# A Nanobody Meets an AraC/XylS-Type Domain: Reading an Interface Mutation by Mutation

The target, an HTH araC/xylS-type domain-containing protein from a Bacteroidota bacterium: MKPSKHEHDLVLKAIIEHYTSTQFTAQRLAEIIGITEKRLNDICHTHFGKTPARLIQNYRIQRALEYHAEMGEENFNCILVGFDNHRRYVTALKKYRSTLKQ

The starting binder, a nanobody: QVQLQESGGGLVQPGGSLRLSCAASGSISSFNVMGWYRQAPGKQRELVAAIHSDGSTNYADSVKGRFTISRDNAKNTVYLQMNSLKPEDTAVYYCTALLSPVRTLYWGQGTQVTVSS

Co-folded model of the target and the binder:
Amino acid sequence: MKPSKHEHDLVLKAIIEHYTSTQFTAQRLAEIIGITEKRLNDICHTHFGKTPARLIQNYRIQRALEYHAEMGEENFNCILVGFDNHRRYVTALKKYRSTLKQ
Amino acid sequence: QVQLQESGGGLVQPGGSLRLSCAASGSISSFNVMGWYRQAPGKQRELVAAIHSDGSTNYADSVKGRFTISRDNAKNTVYLQMNSLKPEDTAVYYCTALLSPVRTLYWGQGTQVTVSS
Repeated sequence: MKPSKHEHDLVLKAIIEHYTSTQFTAQRLAEIIGITEKRLNDICHTHFGKTPARLIQNYRIQRALEYHAEMGEENFNCILVGFDNHRRYVTALKKYRSTLKQ
Repeated sequence: QVQLQESGGGLVQPGGSLRLSCAASGSISSFNVMGWYRQAPGKQRELVAAIHSDGSTNYADSVKGRFTISRDNAKNTVYLQMNSLKPEDTAVYYCTALLSPVRTLYWGQGTQVTVSS
């Protein structure tokens, strides 16, 4: 069991509950769980090895891949998983896939 | 398990207004996103408007400033107010909902909107 299990669980819960909102950012995550952005960065680095923004982005991409498999490419729109811009979604997807190869 | 029922479509002149409604059967408290797609003859479906669980909204560029999405959680209903309608808005409009953690996109039957003089 990791130190600060409460903070770890709060971060995950907030991401799961809010990731589909295109207005959900690392700053908003910190506000929701009642901590500073600096503390959030420390928690995410310690427990997940990633910045909060990257953690959110990766979660969104993982959900997008699952939705493609379930609903089909024609019916998917990146807004459904919290990207308000298709180009940003494509960039994030490419980055996610490149990190899996490394 | 979840059914979506659209209403409010019809024939309207350019510049006119329509309000679409989408009533959901079952609880919508777990929906992450609800929205409207439209499909014109011979074209792919496109997302027109979405409303997220925190109340934030997104719109296709072609409808920004003219369409407004809103919801009434107590009635399990989503609305699309369509103002300043143009002939290119002619399409079948589909209500959609994304239920988390079940990753299913639910679709209504569609309602026809026709904008012509």

Domains of this family typically bind DNA through helix-turn-helix motifs. The site studied here includes the target's helical residues Arg63, Tyr67, Met71, Asn75, Ile79 and Leu80, along with Thr20 and Asn77 in loops. It therefore offers a binder greasy, aromatic, polar and charged surfaces close together.

Every structure and every outcome below comes from a structure prediction model; no assay has measured any of this binding.

In the starting model, all three CDRs of the nanobody take part. Asn32 and Val33 in CDR1 meet the target's Thr20, and Val33 also reaches Leu80. His52, Asp54, Ser56 and Asn58 in CDR2 hydrogen-bond along Thr20, Ser21 and Thr22. Leu98, Arg103 and Leu105 in CDR3 cover Tyr67, Glu66, Met71 and Leu80. Framework residues Tyr37, Arg45, Leu47 and Trp107 add contacts around Asn75, Asn77 and Ile79. Numbering simply counts along each chain as shown, not by an antibody scheme.

The starting design is the first incumbent. Each round applies its mutations to the current incumbent, and a variant replaces it only if it is predicted to be better.

## Round 1: N58T and R103W

Round 1 combines N58T in CDR2 with R103W in CDR3, and the pair is computed to be unfavorable. The starting design remains the incumbent.

In the incumbent, binder Asn58 hydrogen-bonds to target Thr22 and lies against Thr22 and Ile79. Binder Arg103 forms a salt bridge with Glu66 and rests on Tyr67, though it also sits near the like-charged Arg63. With both mutations, the model no longer settles on a placement it trusts, so the new side chains have no contacts worth interpreting. One likely factor is that tryptophan cannot replace arginine's positive charge beside Glu66, but the pair does not show which mutation matters more.

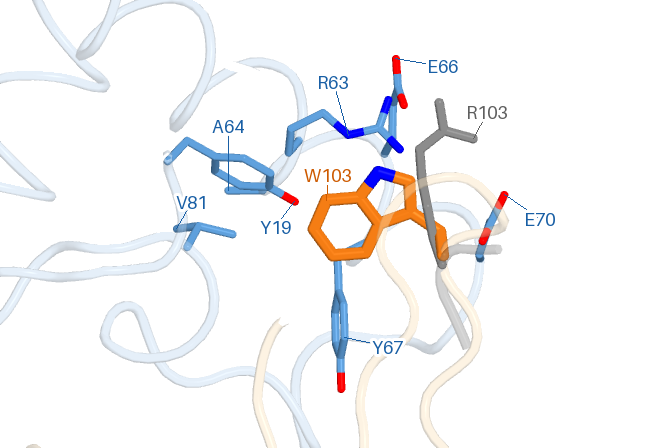
Close-up of R103W, with the old side chain in gray, the new one in orange and target residues, including Arg63, Glu66, Tyr67 and Glu70, in blue. In every panel, a dashed line is a polar contact in that particular model; the text follows the consensus of the predictions, so the two can differ.

## Round 2: N58Q

N58Q changes the same CDR2 position on its own. It is computed to be neutral, so the incumbent stays.

Binder Gln58 keeps the hydrogen bond to target Thr22 and the contact with Ile79, losing only the packing against Thr22. Elsewhere, binder Arg103 now lies against Arg63, while Leu105 loses touch with Leu80. The neutral result probably reflects how alike the two side chains are: glutamine carries the same amide group as asparagine on a slightly longer chain.

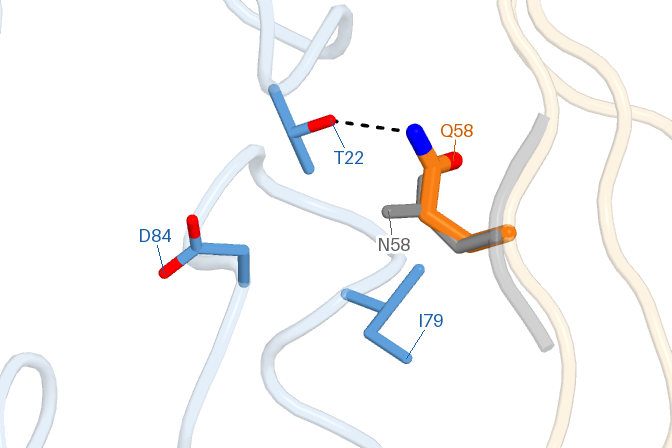
Close-up of N58Q beside target residues Thr22, Ile79 and Asp84.

## Round 3: H52T

Also in CDR2, H52T replaces an aromatic ring with a small polar side chain. No clear change is computed: the mutation is neutral, and the incumbent is kept.

The His52 side chain hydrogen-bonds to the backbone of target Thr20 and sits against Ser21. Thr52, being smaller, only grazes Thr20. The surroundings rearrange as well. Binder Gln44 gains a contact with Glu74, and Ser56 trades its hydrogen bond to Ser21 for one to Thr22. Meanwhile, Leu47 leaves Ile79 and Asn58 loses its hydrogen bond to Thr22. These gains and losses may roughly cancel.

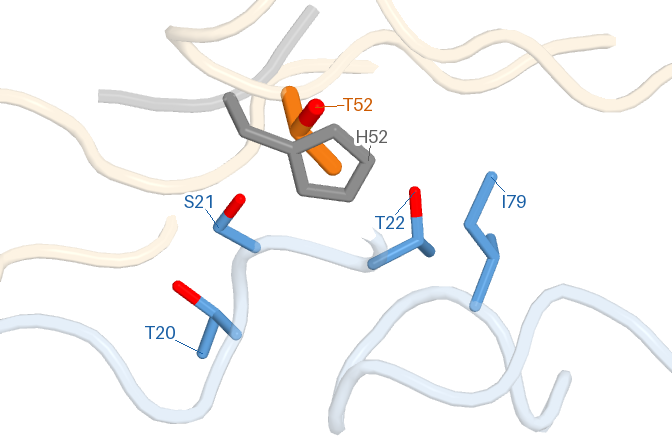
Close-up of H52T beside target residues Thr20, Ser21, Thr22 and Ile79.

## Round 4: V33I and D54Q

This round joins V33I in CDR1 to D54Q in CDR2. Together they are computed to be strongly favorable, and the double mutant becomes the incumbent.

The binder shifts on the target, so this is more than a local swap. Val33 touched target Thr20 and Leu80; Ile33 now lies against Tyr67. Asp54 hydrogen-bonded to Ser21, whereas Gln54 makes only light contact with Ile16, Glu17, Tyr19 and Thr20. In the new pose, binder Leu47 and His52 both reach Leu80, and Ser56 hydrogen-bonds to Thr20 instead of Ser21. Asn32 loses its packing on Thr20, and His52 its hydrogen bond there.

Isoleucine's extra bulk may suit the hydrophobic part of the site, but the two mutations arrive together and the credit cannot be divided.

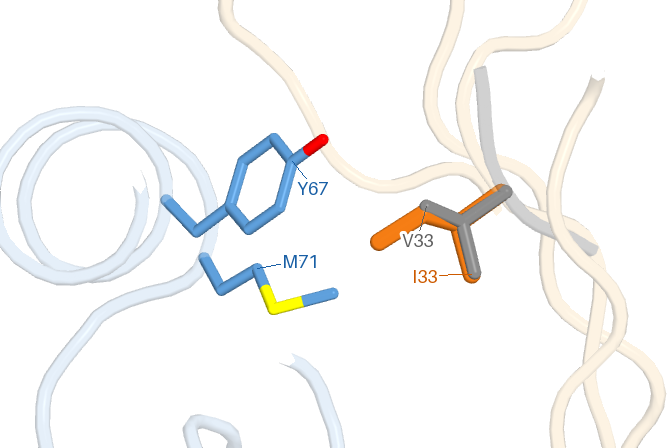
Close-up of V33I, with the old binder laid onto the new pose, beside target residues Tyr67 and Met71.

## Round 5: V102T and L105A

Two CDR3 mutations, V102T and L105A, are made at once. The result is computed to be strongly unfavorable, and the incumbent stands.

Position 102 has no steady contact with the target before or after. Position 105 changes visibly: in the incumbent's shifted pose, binder Leu105 packs against Met71 and Asn75, while Ala105 makes only slight contact with Glu70. Losing that hydrophobic bulk is the likelier cause, although V102T has not been tested alone and could contribute indirectly.

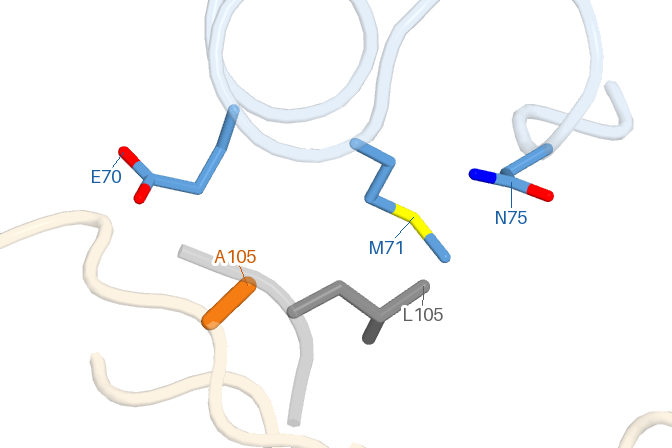
Close-up of L105A beside target residues Glu70, Met71 and Asn75.

## Round 6: L98Y and R103T

L98Y and R103T both fall in CDR3. As a pair they are computed to be unfavorable, so neither is carried forward.

At position 98 the contacts actually grow: Leu98 meets target Tyr67, and Tyr98 meets Tyr67, Glu70 and Met71. Binder Ile33 also gains Leu80. At position 103, Arg103 lies along Glu70, but Thr103 hardly reaches it. The loss of a long, positively charged side chain near an acidic residue may outweigh the added contacts. Even so, the pair leaves open whether Tyr98 helps or hurts.

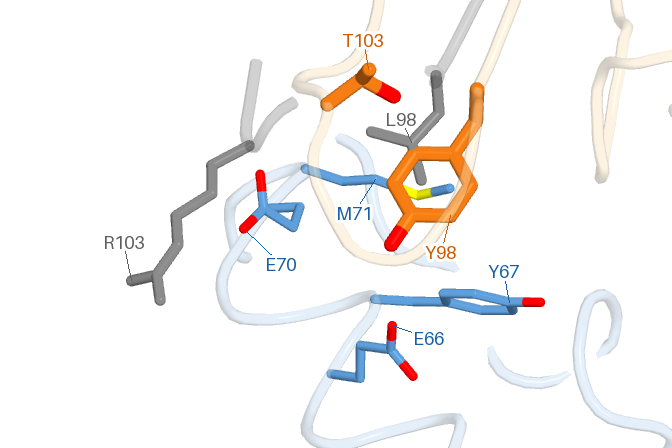
Close-up of L98Y and R103T beside target residues Glu66, Tyr67, Glu70 and Met71.

## Round 7: L105T

L105T tests CDR3 position 105 by itself. The mutation is computed to be unfavorable, and the incumbent is retained.

Binder Leu105 packs against target Met71 and Asn75. Thr105 has only faint contact with Glu70 and Met71. Threonine is smaller and more polar than leucine, which probably makes it a poorer partner for Met71. With no second mutation present, this result belongs to position 105.

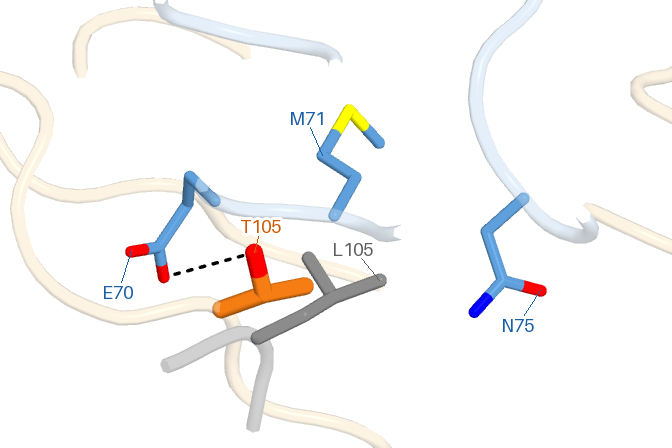
Close-up of L105T beside target residues Glu70, Met71 and Asn75.

## Round 8: S56Q and L105N

S56Q in CDR2 is paired with L105N in CDR3. A strongly unfavorable effect is computed, and the incumbent does not change.

Binder Ser56 hydrogen-bonds to target Thr20. The longer Gln56 brushes Glu17, His18, Thr20 and Ser21 without keeping that bond. At position 105, asparagine still packs against Met71 but gives up Asn75. A polar amide is probably a weaker match for Met71 than leucine, yet both positions lose something here, and their shares cannot be separated.

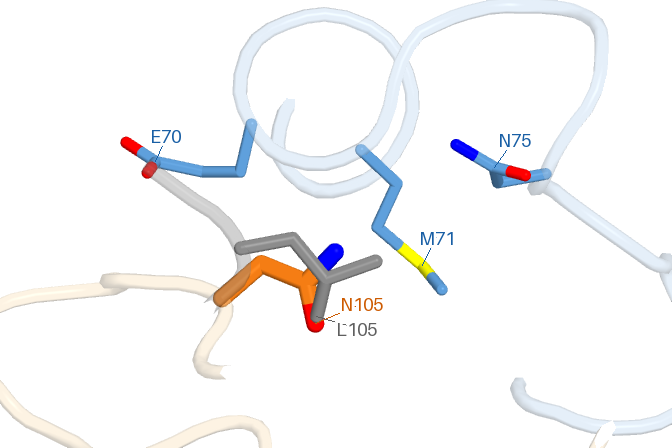
Close-up of L105N beside target residues Glu70, Met71 and Asn75.

## Round 9: R103N

Here CDR3 position 103 changes alone, through R103N. It is computed to be unfavorable, leaving the incumbent in place.

Binder Arg103 rests against target Glu70, while Asn103 has little contact with it. Asparagine is shorter and carries no charge, so it likely loses both reach and attraction toward the acidic residue. Because nothing else is mutated, the loss can be assigned to this position.

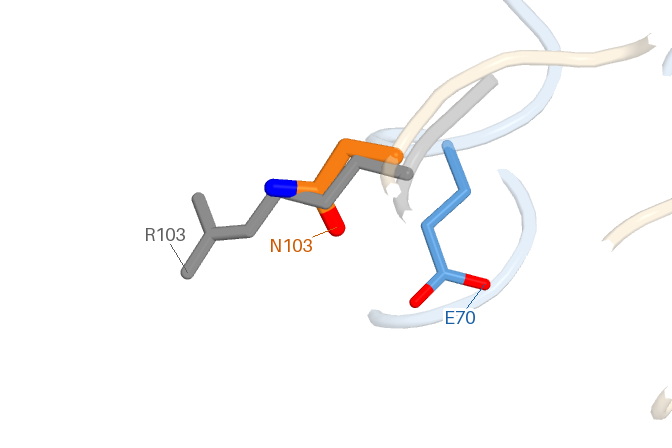
Close-up of R103N beside target residue Glu70.

## Round 10: L105F

L105F puts an aromatic ring at CDR3 position 105. This is computed to be favorable, and the variant becomes the incumbent.

The contact partners do not change: Phe105, like Leu105 before it, packs against target Met71 and Asn75. The contacts alone therefore do not explain the gain. A plausible reason is that the larger hydrophobic side chain covers more of the same surface.

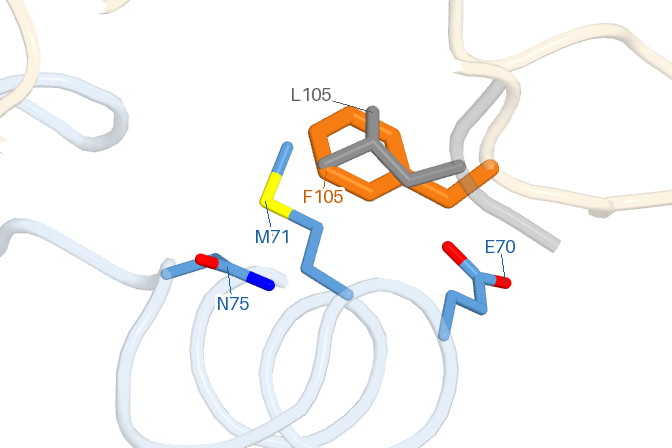
Close-up of L105F beside target residues Glu70, Met71 and Asn75.

## Round 11: Y59F and R103H

Y59F in CDR2 and R103H in CDR3 enter together. They are computed to be strongly unfavorable, and the incumbent holds.

Binder residue 59 has only a marginal contact with target Ile79, whether it is tyrosine or phenylalanine. The larger change is at 103. In the incumbent, Arg103 forms salt bridges with Glu66 and Glu70; His103 just skims Glu70. Binder Gln54 gains packing on Glu17, but this does not rescue the design. Histidine is shorter and usually less positively charged than arginine, which may explain much of the loss, though Y59F is not cleared of a role.

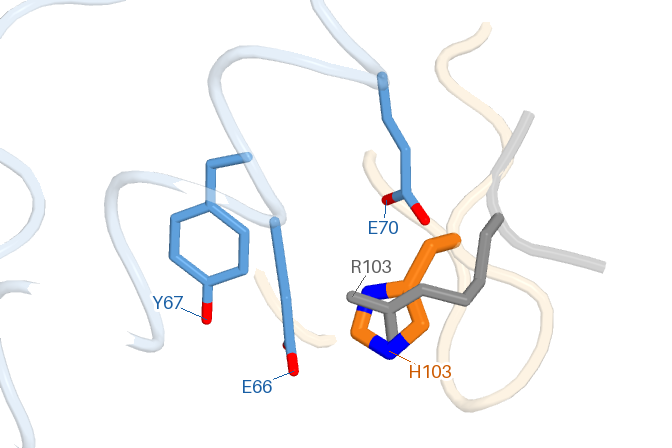
Close-up of R103H beside target residues Glu66, Tyr67 and Glu70.

## Round 12: H52T and F105L

H52T in CDR2 returns, this time alongside F105L in CDR3. The combination is computed to be strongly unfavorable, so the incumbent is unchanged.

In the incumbent, binder His52 packs against target Thr20 and Leu80, and Phe105 against Met71 and Asn75. The variant has no placement the model trusts, so its contacts cannot be compared. F105L simply reverses round 10, where the gain was smaller than this loss. That suggests Thr52 also costs something in the shifted pose, perhaps because it is too small to replace histidine against Leu80.

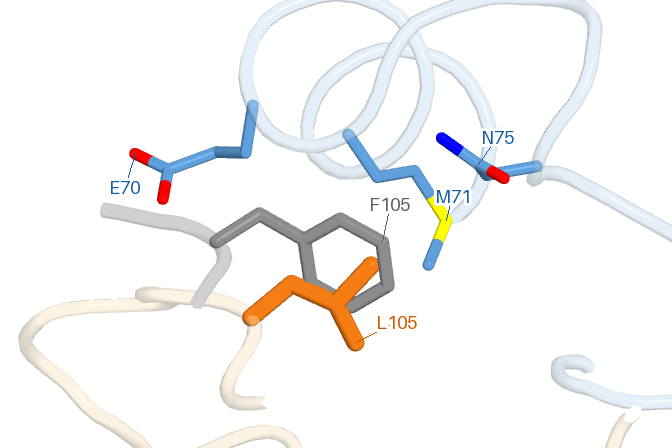
Close-up of F105L beside target residues Glu70, Met71 and Asn75.

## Round 13: I33R and R103N

I33R in CDR1 is combined with R103N in CDR3. Computed together, they are strongly unfavorable, and the incumbent remains.

Binder Ile33 packs against target Tyr67, and Arg103 pairs with Glu66 and Glu70. Once both are changed, the predicted placement is too uncertain to read. R103N alone is already unfavorable in round 9, but by less, which hints that Arg33 adds to the damage. A charged side chain is likely a poor substitute for isoleucine in a hydrophobic contact.

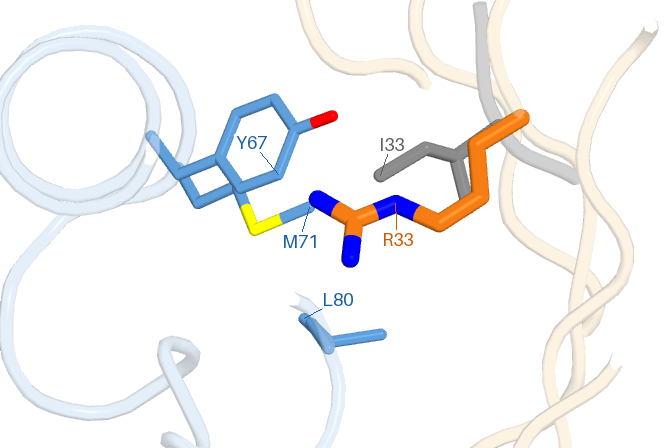
Close-up of I33R, with the variant laid onto the earlier design's pose, beside target residues Tyr67, Met71 and Leu80.

## Round 14: N32D and S100N

The mutations are N32D in CDR1 and S100N in CDR3. The pair is computed to be favorable and becomes the incumbent.

Binder Asn32 only skirts target Tyr67. Asp32 packs against Tyr67, hydrogen-bonds to it and forms a salt bridge with Arg63. Position 100 has no steady target contact in either form. Binder Arg103 now sits near the like-charged Arg63, a possible cost that does not prevent the overall gain. The new negative charge facing Arg63 is the likeliest source of improvement, but S100N is not tested separately.

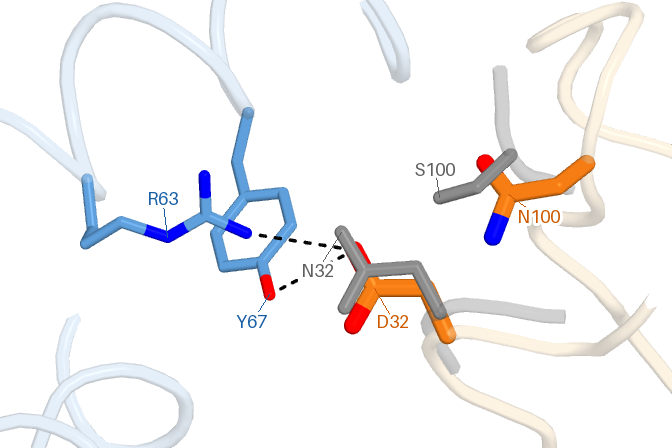
Close-up of N32D and S100N beside target residues Arg63 and Tyr67.

## Round 15: I33L

I33L exchanges one aliphatic side chain for another in CDR1. It is computed to be neutral, and the incumbent is kept.

Binder Ile33 packs against target Tyr67, whereas Leu33 turns to Met71 and Leu80. Binder Asp32 loses its packing on Tyr67 at the same time. Since leucine and isoleucine are equal in size and similarly hydrophobic, one set of greasy contacts probably stands in for the other.

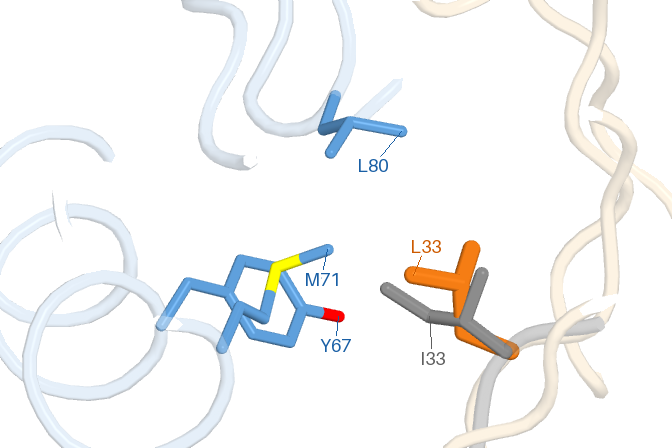
Close-up of I33L beside target residues Tyr67, Met71 and Leu80.

## Round 16: D32T and F105W

D32T in CDR1 and F105W in CDR3 are made together. Their combined effect is computed to be strongly unfavorable, and the incumbent is not replaced.

Binder Asp32 gives up its salt bridge to target Arg63 and its hydrogen bond to Tyr67; Thr32 touches Tyr67 only lightly. Arg103 is also no longer close to Arg63. At position 105, Phe105 packs against Met71 and Asn75, while Trp105 packs against Glu70 and Met71. Threonine's lack of charge probably accounts for part of the loss, but the share due to tryptophan is unknown.

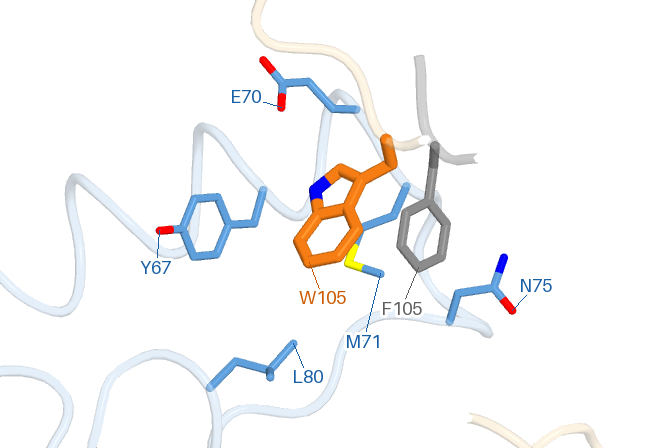
Close-up of F105W beside target residues Tyr67, Glu70, Met71, Asn75 and Leu80.

## The Final Design

The best predicted design is the incumbent from round 14. It carries N32D, V33I, D54Q, S100N and L105F, and is computed to be strongly favorable relative to the start, with a confidently modelled interface.

The final binder: QVQLQESGGGLVQPGGSLRLSCAASGSISSFDIMGWYRQAPGKQRELVAAIHSQGSTNYADSVKGRFTISRDNAKNTVYLQMNSLKPEDTAVYYCTALLNPVRTFYWGQGTQVTVSS

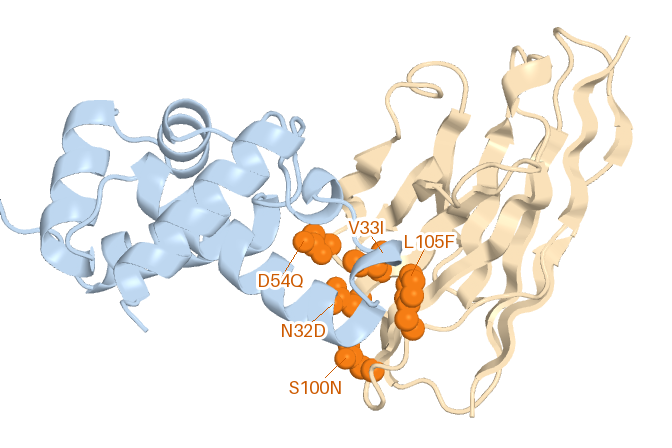
The whole final complex, with the target in pale blue, the binder in pale orange and the side chains that differ from the start as orange spheres.

## What This Target Wants from a Binder

The predictions favor a large hydrophobic side chain at binder position 105, facing target Met71 and Asn75. Phenylalanine is preferred to leucine, and threonine is unfavorable by itself. Alanine, asparagine and tryptophan appear only in unfavorable pairs, so their individual costs are less certain.

At position 103, they favor arginine, whose charge suits Glu66 and Glu70. Asparagine is unfavorable alone, and threonine, histidine and tryptophan all occur in losing pairs.

CDR1 appears to need two kinds of chemistry. Position 32 favors a negative charge toward Arg63, although the supporting rounds each include another mutation. Position 33 favors an aliphatic side chain near Tyr67, Met71 and Leu80: isoleucine and leucine perform alike, while arginine fares badly in a pair.

CDR2 calls for more caution. Asparagine and glutamine are interchangeable at position 58 in the original pose. Replacing His52 with threonine is neutral there, but probably costly after the binder shifts. Ser56 hydrogen-bonds to Thr20, and glutamine offers no visible advantage. The framework contacts from Tyr37, Arg45, Leu47 and Trp107 are never mutated, so their importance remains untested.

Overall, the predictions favor keeping bulk against Met71, positive charge toward the glutamates and negative charge toward Arg63. They advise against small or polar replacements at 105, uncharged ones at 103, and a charged one at 33. They also show that a mutation's effect can depend on the pose around it.